The target is indolepyruvate oxidoreductase subunit IorB, from Archaea: MKMIKNILIAGVGGQGILFISNILGNAAIVQNLSVRASETHGMAQRGGSVVSHIRIGSARAPLIPHGEVDYLVALEPVEALRYLSYISKKCRALVSTFRIVPSAAQSGIGIYPPLEDILENLMRYAEVFPVDAYSLAKRAGNPLTGNTVMLGALSTMEDFPLRQDVLKEILLSQVSPETADINLRAFELGRIAVKK

The starting antibody Fv, numbered sequentially along each chain: VH: EVKLQESGPSLVKPSQTLSLTCSVTGDSIETNQWSWIRQFPGNRLEYMGFVLGPDFTFYNPSLKSRISITRDTSKNQYYLDLNSVTTEDTAVYYCANLENAYWGQGTTVTVSS VL: DIELTQSPATLSVTPGNSVSISCRASQSLLNSNGESELFWYQQKSHESPRLLIKYATTSLSGIPSRFSGSGSGTDFTLSINSVETEDLAVYFCQQALQALVTFGGGTKLEIK

Backbone model:
């Protein structure tokens, strides 16, 4: 049985969602797997919610159907709550615990609930892997590599279709030589954070 | 263009449940925070709570024992239920998406015997 | 609960004059970004509130330039330069620092 693996990456503008999506897409190509990737935005016009759909396998449509997300990667905690109707029963949710408070750049007013309440609600719907991506990125040498920490964590998930060595190869091709070691450390710290 | 419209009874008897519907057109309600806010005679505004996702809710503690906010994405609607109302619940009720500064037109509910 | 106290409760003004409306918070509204979680609304008769100013000082698109917000932390001001007759409304401040959003009591602007 050939299987489509559906990855949903959720966050806000400026978190490098396209960077991670490109790495996943290119890794699938290197492994000779069909891939479709699409980005959508919620009601917010700019600086708000961003989501990327990545489908690996013989998917017939670019967007993931409701109930079919296998891996939810939330780069911002509250953003995970927005997409719970998309997750499958066996979804694994990787959730960065670094909260991005809404700012004046947004069109309206964001109300931010307590992190503990967010995680408790998510655990009712999925197997949740909270990751302190900000602290791990700082340990790697640059707090802006939180997305790479989350990519490393994702690479360890059961039945994940992309190989870690391919992901690392693509990652290194996407960053400057000056930041290569930092990104490799961020990737590895993410792997260790969720490794059983 | 996103529009929000409240609907429901304009008169409710004390001790009954006040039930209101917010109908949203122009975009899906699935991924945003959806709030209820009321305005008493004399203009005072009170935030009642929100729903986000299938069932994540926050309620004003003063209402917590009486309030329920739910949604139905197949109808693109969300709902307010306020139990055991008194005349002090007489107000204009607004549905709102504060994230994008959208408000409904408001619906007046009078609680009177 | 964060209490917001508006003053004055009522203003009466001749068109062309300028006014200021005060909002004082019971605690600082600064968030971790260094922005104040204070918002100003206009509500005309028989209408829903309309957001004018976000994060104390940032005007929304389409809001007349005569409206401006100032202040930080606990003390905030909405200023209306050269009031026009269509500015007849009640003005509210609102905080969103906590999940329990609260509003000021309102300031009624009357036009002579």
């Amino acid at each position: 049985m050939k299987m489509i693996k559906n990855i949903l990456i959720a966050g806000v503008g400026g978190q490098g969602i396209l960077f991670i999506s490109n790495i996943l897409g290119n890794a699938a190509i290197v492994q000779n797997l069909s891939v479709r990737a699409s980005e959508t935005h919620g009601m917010a016009q700019r600086g708000g919610s961003v989501v990327s759909h990545i489908r690996i396998g013989s998917a017939r449509a670019p967007l993931i159907p409701h109930g079919e997300v296998d891996y939810l990667v939330a780069l911002e905690p509250v953003e995970a709550l927005r997409y719970l109707s998309y997750i499958s029963k066996k979804c694994r949710a990787l959730v960065s615990t670094f909260r991005i408070v809404p700012s004046a750049a947004q069109s309206g007013i964001g109300i931010y609930p307590p992190l503990e309440d967010i995680l408790e609600n998510l655990m009712r719907y999925a197997e949740v892997f909270p990751v302190d991506a900000y602290s791990l990125a700082k340990r790697a040498g640059n707090p802006l590599t939180g997305n790479t920490v989350m990519l490393g964590a994702l690479s360890t998930m059961e039945d994940f279709p992309l190989r870690q060595d391919v992901l690392k190869e693509i990652l290194l091709s996407q960053v400057s030589p000056e930041t290569a070691d930092i990104n490799l450390r961020a990737f590895e710290l993410g792997r260790i954070a969720v490794k059983k | 263009e996103v529009k929000l419209q409240e609907s429901g009874p304009s008169l409710v008897k004390p001790s009954q449940t006040l039930s209101l519907t917010c109908s949203v057109t122009g975009d899906s309600i699935e991924t945003n925070q959806w709030s209820w806010i009321r305005q008493f005679p004399g203009n005072r505004l009170e935030y009642m709570g929100f729903v986000l996702g299938p069932d994540f809710t926050f309620y004003n503690p003063s209402l917590k024992s009486r309030i329920s906010i739910t949604r139905d994405t197949s109808k693109n609607q969300y709902y307010l239920d306020l139990n055991s109302v008194t005349t002090e619940d007489t107000a204009v009720y607004y549905c709102a998406n504060l994230e994008n500064a959208y408000w409904g037109q408001g619906t007046t509910v009078t609680v009177s015997s | 609960d964060i209490e917001l106290t508006q003053s004055p409760a009522t203003l009466s003004v001749t068109p062309g004059n300028s006014v200021s409306i005060s909002c004082r918070a019971s605690q600082s509204l600064l968030n971790s970004n260094g922005e104040s979680e204070l918002f100003w609304y206009q509500q005309k008769s028989h209408e829903s509130p309309r957001l004018l100013i976000k994060y104390a000082t940032t005007s929304l698109s389409g809001i007349p330039s005569r409206f401006s917000g100032s202040g930080s932390g606990t003390d905030f001001t909405l200023s209306i330069n050269s009031v026009e007759t269509e500015d007849l409304a009640v003005y509210f401040c609102q905080q969103a620092l906590q999940a329990l959003v609260t509003f000021g009591g309102g300031t009624k602007l009357e036009i002579k």

All structures and binding outcomes described here are computed predictions, not measurements.

What do VH G53Y and VL A99L do to the starting design? Predicted binding is greatly reduced, so the start remains the incumbent. VH Gly53 only grazes target Leu81, as VL Ala99 does target Ile111. The mutant cannot be placed reliably on the target, perhaps because one or both sites lack room for a larger side chain.

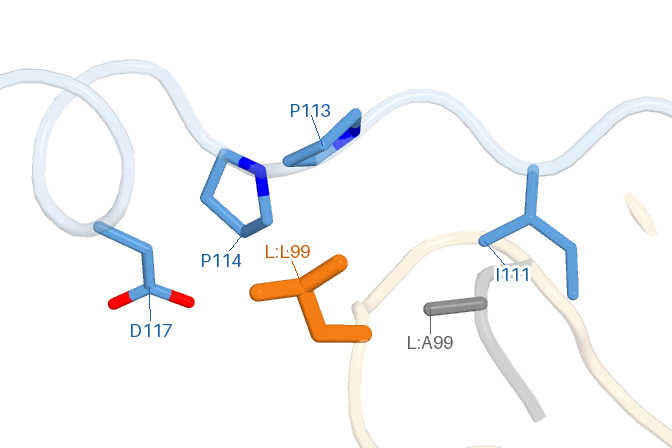
VL A99L near target Ile111 and Pro113, with the old side chain gray, the new one orange and target residues blue. In every panel, a dashed line is a polar contact in that particular model; the discussion ignores those that don't recur across predictions.

How does a mutant with VH S28D and Y102K fare? Predicted binding is essentially unchanged, and neither mutation is kept. Neither position holds a lasting contact before or after, though VH Asn100 loses its hydrogen bond to target Ser107.

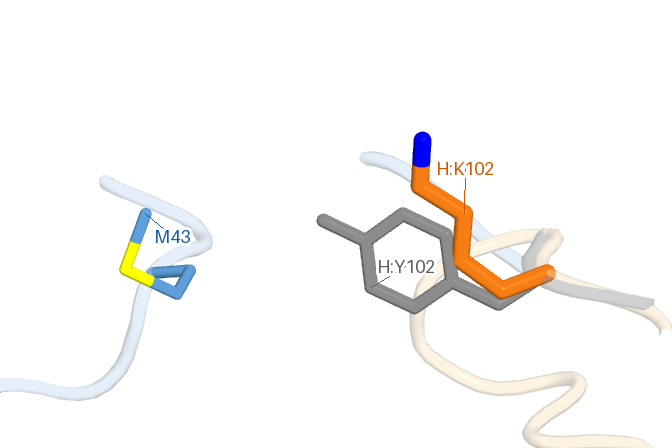
VH Y102K beside target Met43.

What follows from VH Q33M and P54L? The mutant outperforms the incumbent in silico and replaces it. VH Met33 packs against target Ile111, whose backbone the glutamine hydrogen-bonds. In CDR-H2, VH Leu54 extends the proline's contact with target Leu84 to Ser85 and Tyr125. Added nonpolar packing plausibly outweighs the hydrogen bonds lost here and elsewhere, but neither mutation can be credited alone.

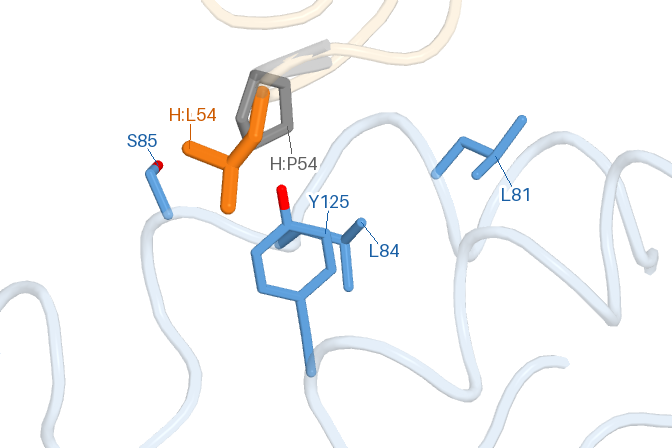
VH P54L with target Leu84, Ser85 and Tyr125.

What happens with VH D55Y and L98N plus VL E35L and F39L? The predicted effect is strongly negative, and no dependable complex emerges. In the incumbent, VH Asp55 forms a salt bridge with target Arg124 and hydrogen bonds with Asn121 and Tyr125. The other three residues hold the target loop at Ser103, Ala104, Ile109 and Ile111, so several causes are possible.

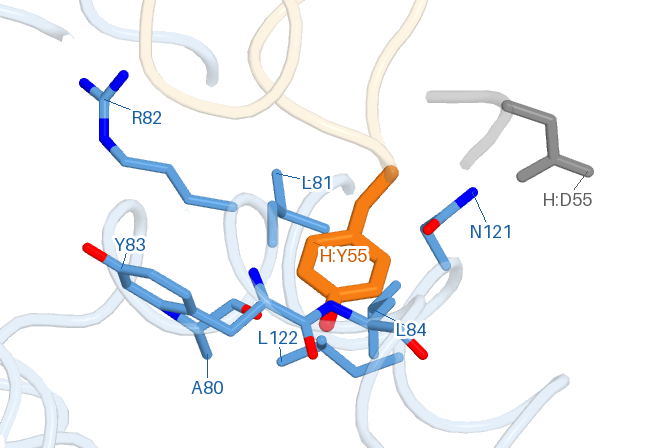
VH D55Y laid onto the incumbent's pose, near target Leu84 and Asn121.

How do VH F56S and N100L affect the design? Predicted binding is sharply reduced, with no trustworthy placement. VH Phe56 lies against target Leu81, Pro113, Asp117 and Asn121, whereas VH Asn100 only skims the target. Losing the ring is the likelier cause, since a small polar serine cannot cover that surface.

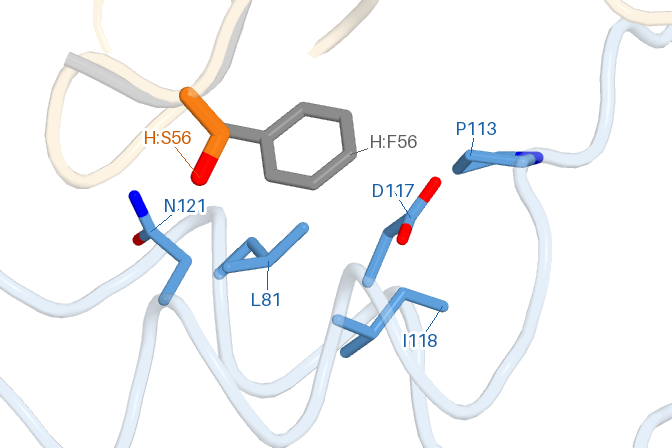
VH F56S overlaid on the incumbent's pose, among target Leu81, Pro113 and Asn121.

What about VH L54Y with VL Q94I? The predicted effect is neutral, and the incumbent stays. VH Tyr54 covers target Leu84, Ser85 and Tyr125 just as leucine does. VL Ile94 gains packing against target Ile109 while VL Leu51 loses it, possibly an even trade.

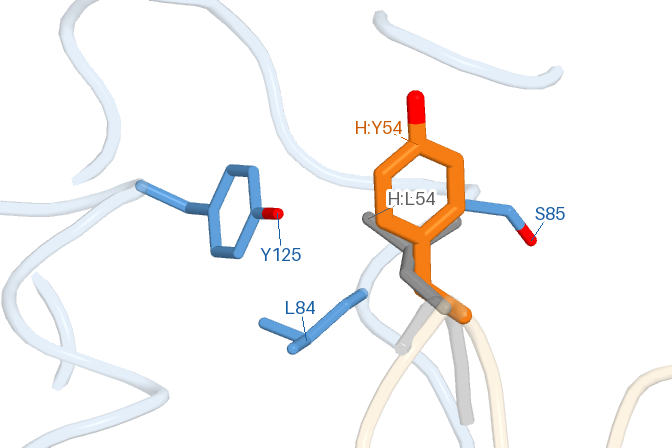
VH L54Y against target Leu84, Ser85 and Tyr125.

Where do VH L52Y and VL Y55N lead? This mutant underperforms badly in silico. VH Tyr52 keeps target Leu81, adds Val78 and hydrogen-bonds to Arg82, but VH Glu30 loses its hydrogen bonds to target His66 and Ser85. VL Asn55 also gives up the ring's packing against target Ser103 and Ala104. A bulkier residue may gain local contacts while dislodging others.

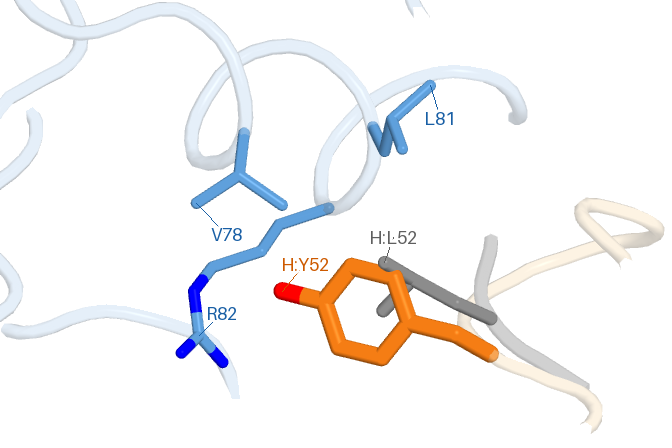
VH L52Y with target Val78, Leu81 and Arg82.

What comes of VH N32Q with VL Y55L? Predicted binding is improved, making this the incumbent. The contacts do not explain why: VH Gln32 brushes target Met43 and Arg82 as the asparagine does, VL Leu55 retains only a faint contact with target Ala104, and VL Glu35 loses its hold on target Ser103 and Ala104.

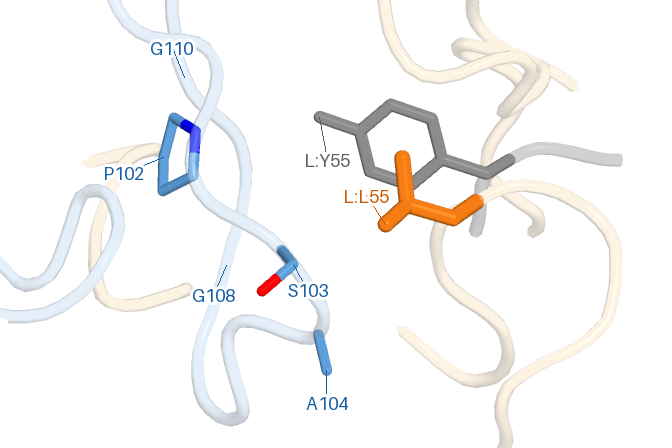
VL Y55L beside target Pro102, Ser103 and Ala104.

How does the design take VH D27E, D55A and F56K with VL A96V? The predicted effect is severely negative, leaving no reliable pose. VH Asp27 and VL Ala96 hardly reach the target, so suspicion falls on losing the polar bonds of VH Asp55 and the packing of VH Phe56.

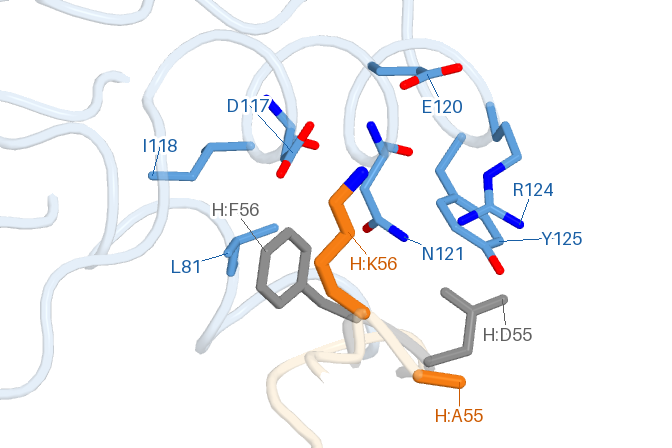
VH F56K and D55A laid onto the incumbent's pose, near target Asp117, Asn121, Arg124 and Tyr125.

What is the effect of VH Y102L and VL L55V? The mutant roughly ties the incumbent in silico and is set aside. VH Tyr102's packing against target Met43 disappears, as does VL Leu55's light touch on target Ala104, suggesting that neither contributes much.

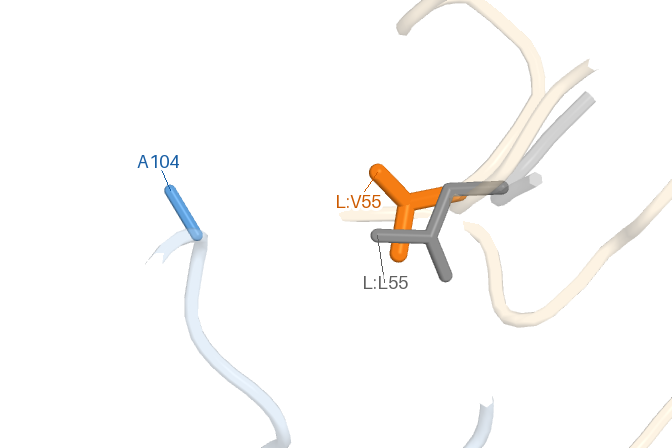
VL L55V near target Ala104.

How do VH E30H and VL F39L perform together? Predicted binding is reduced. VH His30 still hydrogen-bonds to target Ser85 but merely rests against His66. VL Leu39 loses the phenylalanine's packing against target Ile109, and VH Leu98 loses its backbone bond to that residue. Either site could be responsible.

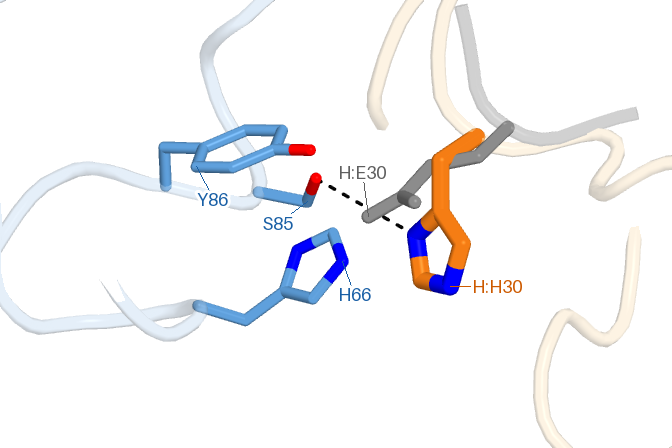
VH E30H with target His66, Ser85 and Tyr86.

What results from VH F56G and E99I alongside VL N33S and Q94R? The mutant underperforms by a wide margin in silico and finds no credible pose. It removes both the VH Phe56 ring and the salt bridge from VH Glu99 to target Arg82. The two original VL residues make only glancing contacts, although an arginine near nonpolar target Ile109 may also be unwelcome.

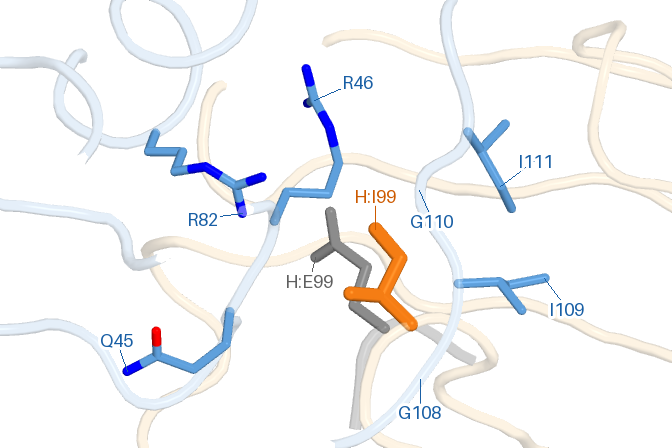
VH E99I overlaid on the incumbent's pose, near target Arg82, Gly108 and Ile109.

What do VH F58L and A101V bring with VL E37A and L55Y? The predicted effect is positive, and all four pass into the incumbent. Restored VL Tyr55 lies against target Ser103 and Ala104 and hydrogen-bonds to the Gly110 backbone, while VL Asn31 and Glu35 gain bonds to the same loop's backbone. The other three mutations add no direct contact. They may help the loops settle, since an earlier mutant improves in silico while dropping this tyrosine.

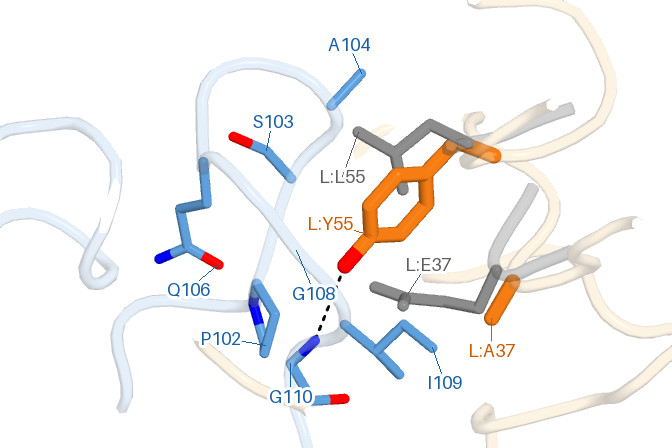
VL L55Y and E37A beside target Ser103, Ala104 and Gly110.

How does VH F56K fare when paired with VH Y102E? Predicted binding is much reduced. VH Lys56 forms a salt bridge with target Asp117 but abandons Leu81, Pro113 and Ile118, while VH position 102 has no stable contact either way. The charge pair apparently cannot replace nonpolar packing.

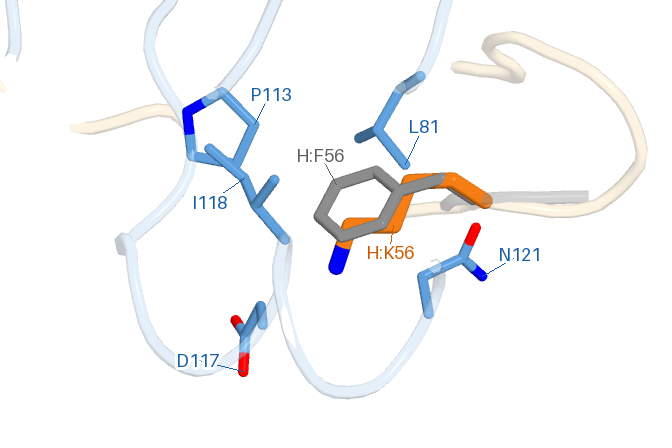
VH F56K among target Leu81, Pro113, Asp117 and Ile118.

What changes with VL K54S and Y55F? Predicted binding is about the same, and the incumbent stands. VL Ser54 loses the lysine's hydrogen bonds to the target backbone at Ala104 and Gln106. VL Phe55 cannot bond to target Gly110, but packs against Pro102 as well as Ser103 and Ala104. Those hydrogen bonds seem dispensable here.

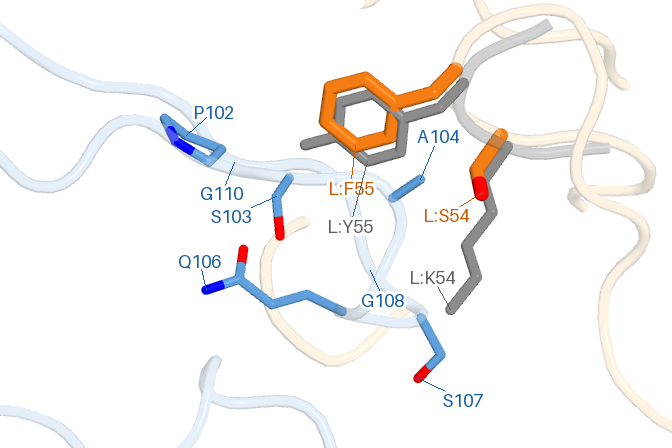
VL Y55F and K54S with target Pro102, Ala104 and Gln106.

What do VH L54F and D55G produce? The predicted effect is heavily negative. VH Phe54 keeps target Ser85 and Tyr125 but loses Leu84, and VH Gly55 retains none of the aspartate's bonds to target Asn121, Arg124 and Tyr125. Because VH position 54 accommodates tyrosine in an earlier mutant, the missing aspartate is the likelier cause.

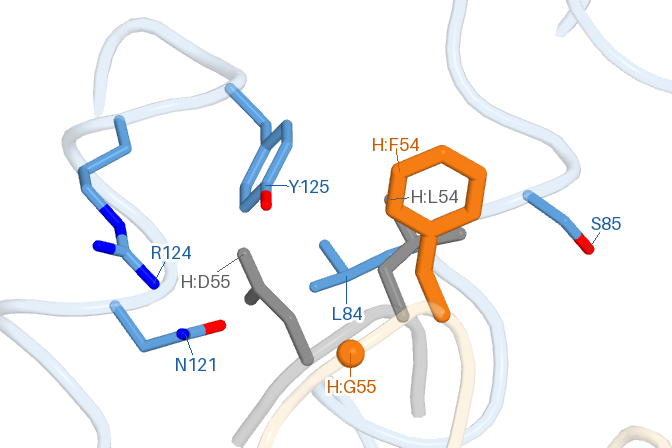
VH L54F and D55G near target Leu84, Asn121, Arg124 and Tyr125.

How does a mutant with VH F56H and VL A99M compare? It markedly underperforms the incumbent in silico. VH His56 keeps most of the phenylalanine's partners but loses target Ile118, and VL Met99 gains packing against target Ile111 and Pro113. Such modest changes hardly explain so large a drop. Histidine may be too polar, or methionine too bulky.

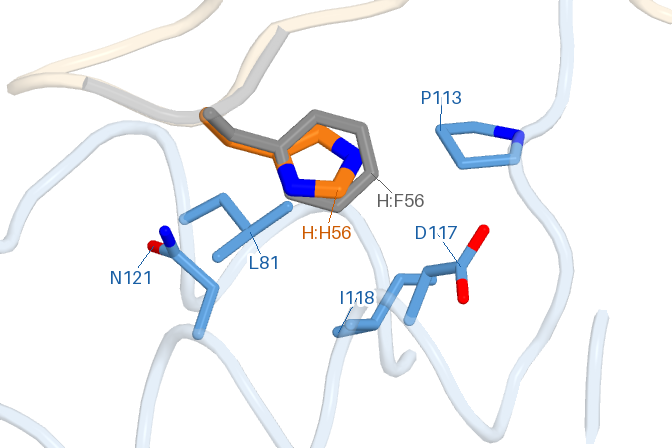
VH F56H among target Leu81, Pro113, Ile118 and Asn121.

The best design overall carries VH N32Q, Q33M, P54L, F58L and A101V with VL E37A. It far outperforms the start in silico, and its interface is modelled with confidence.

Its sequence: VH: EVKLQESGPSLVKPSQTLSLTCSVTGDSIETQMWSWIRQFPGNRLEYMGFVLGLDFTLYNPSLKSRISITRDTSKNQYYLDLNSVTTEDTAVYYCANLENVYWGQGTTVTVSS VL: DIELTQSPATLSVTPGNSVSISCRASQSLLNSNGESALFWYQQKSHESPRLLIKYATTSLSGIPSRFSGSGSGTDFTLSINSVETEDLAVYFCQQALQALVTFGGGTKLEIK

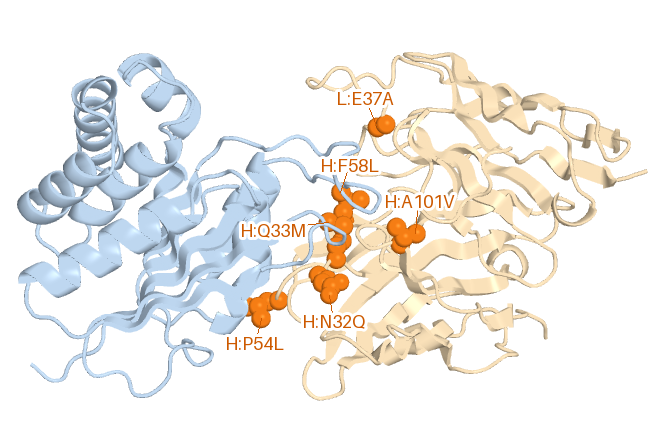
The whole final complex, with the target pale blue, the binder pale orange and side chains that differ from the start as orange spheres.

Against this target, the predictions favor a CDR-H2 with a sizeable nonpolar residue such as leucine at VH 54, aspartate at VH 55 facing target Arg124, and phenylalanine at VH 56 over target Leu81, Pro113 and Ile118. They also favor keeping VH Glu30 for target His66 and Ser85, and VH Glu99 for target Arg82. Nonpolar side chains suit the target's loop isoleucines, with VH Met33 on Ile111 and VL Phe39 on Ile109. VL positions 54 and 55 and VH position 102 appear more forgiving.

The predictions disfavor replacing VH Asp55 or Phe56, and enlarging VH Leu52, VH Gly53 or VL Ala99. Every mutant that does so has far weaker predicted binding, even when it gains contacts, though each carries other mutations and individual blame remains an inference.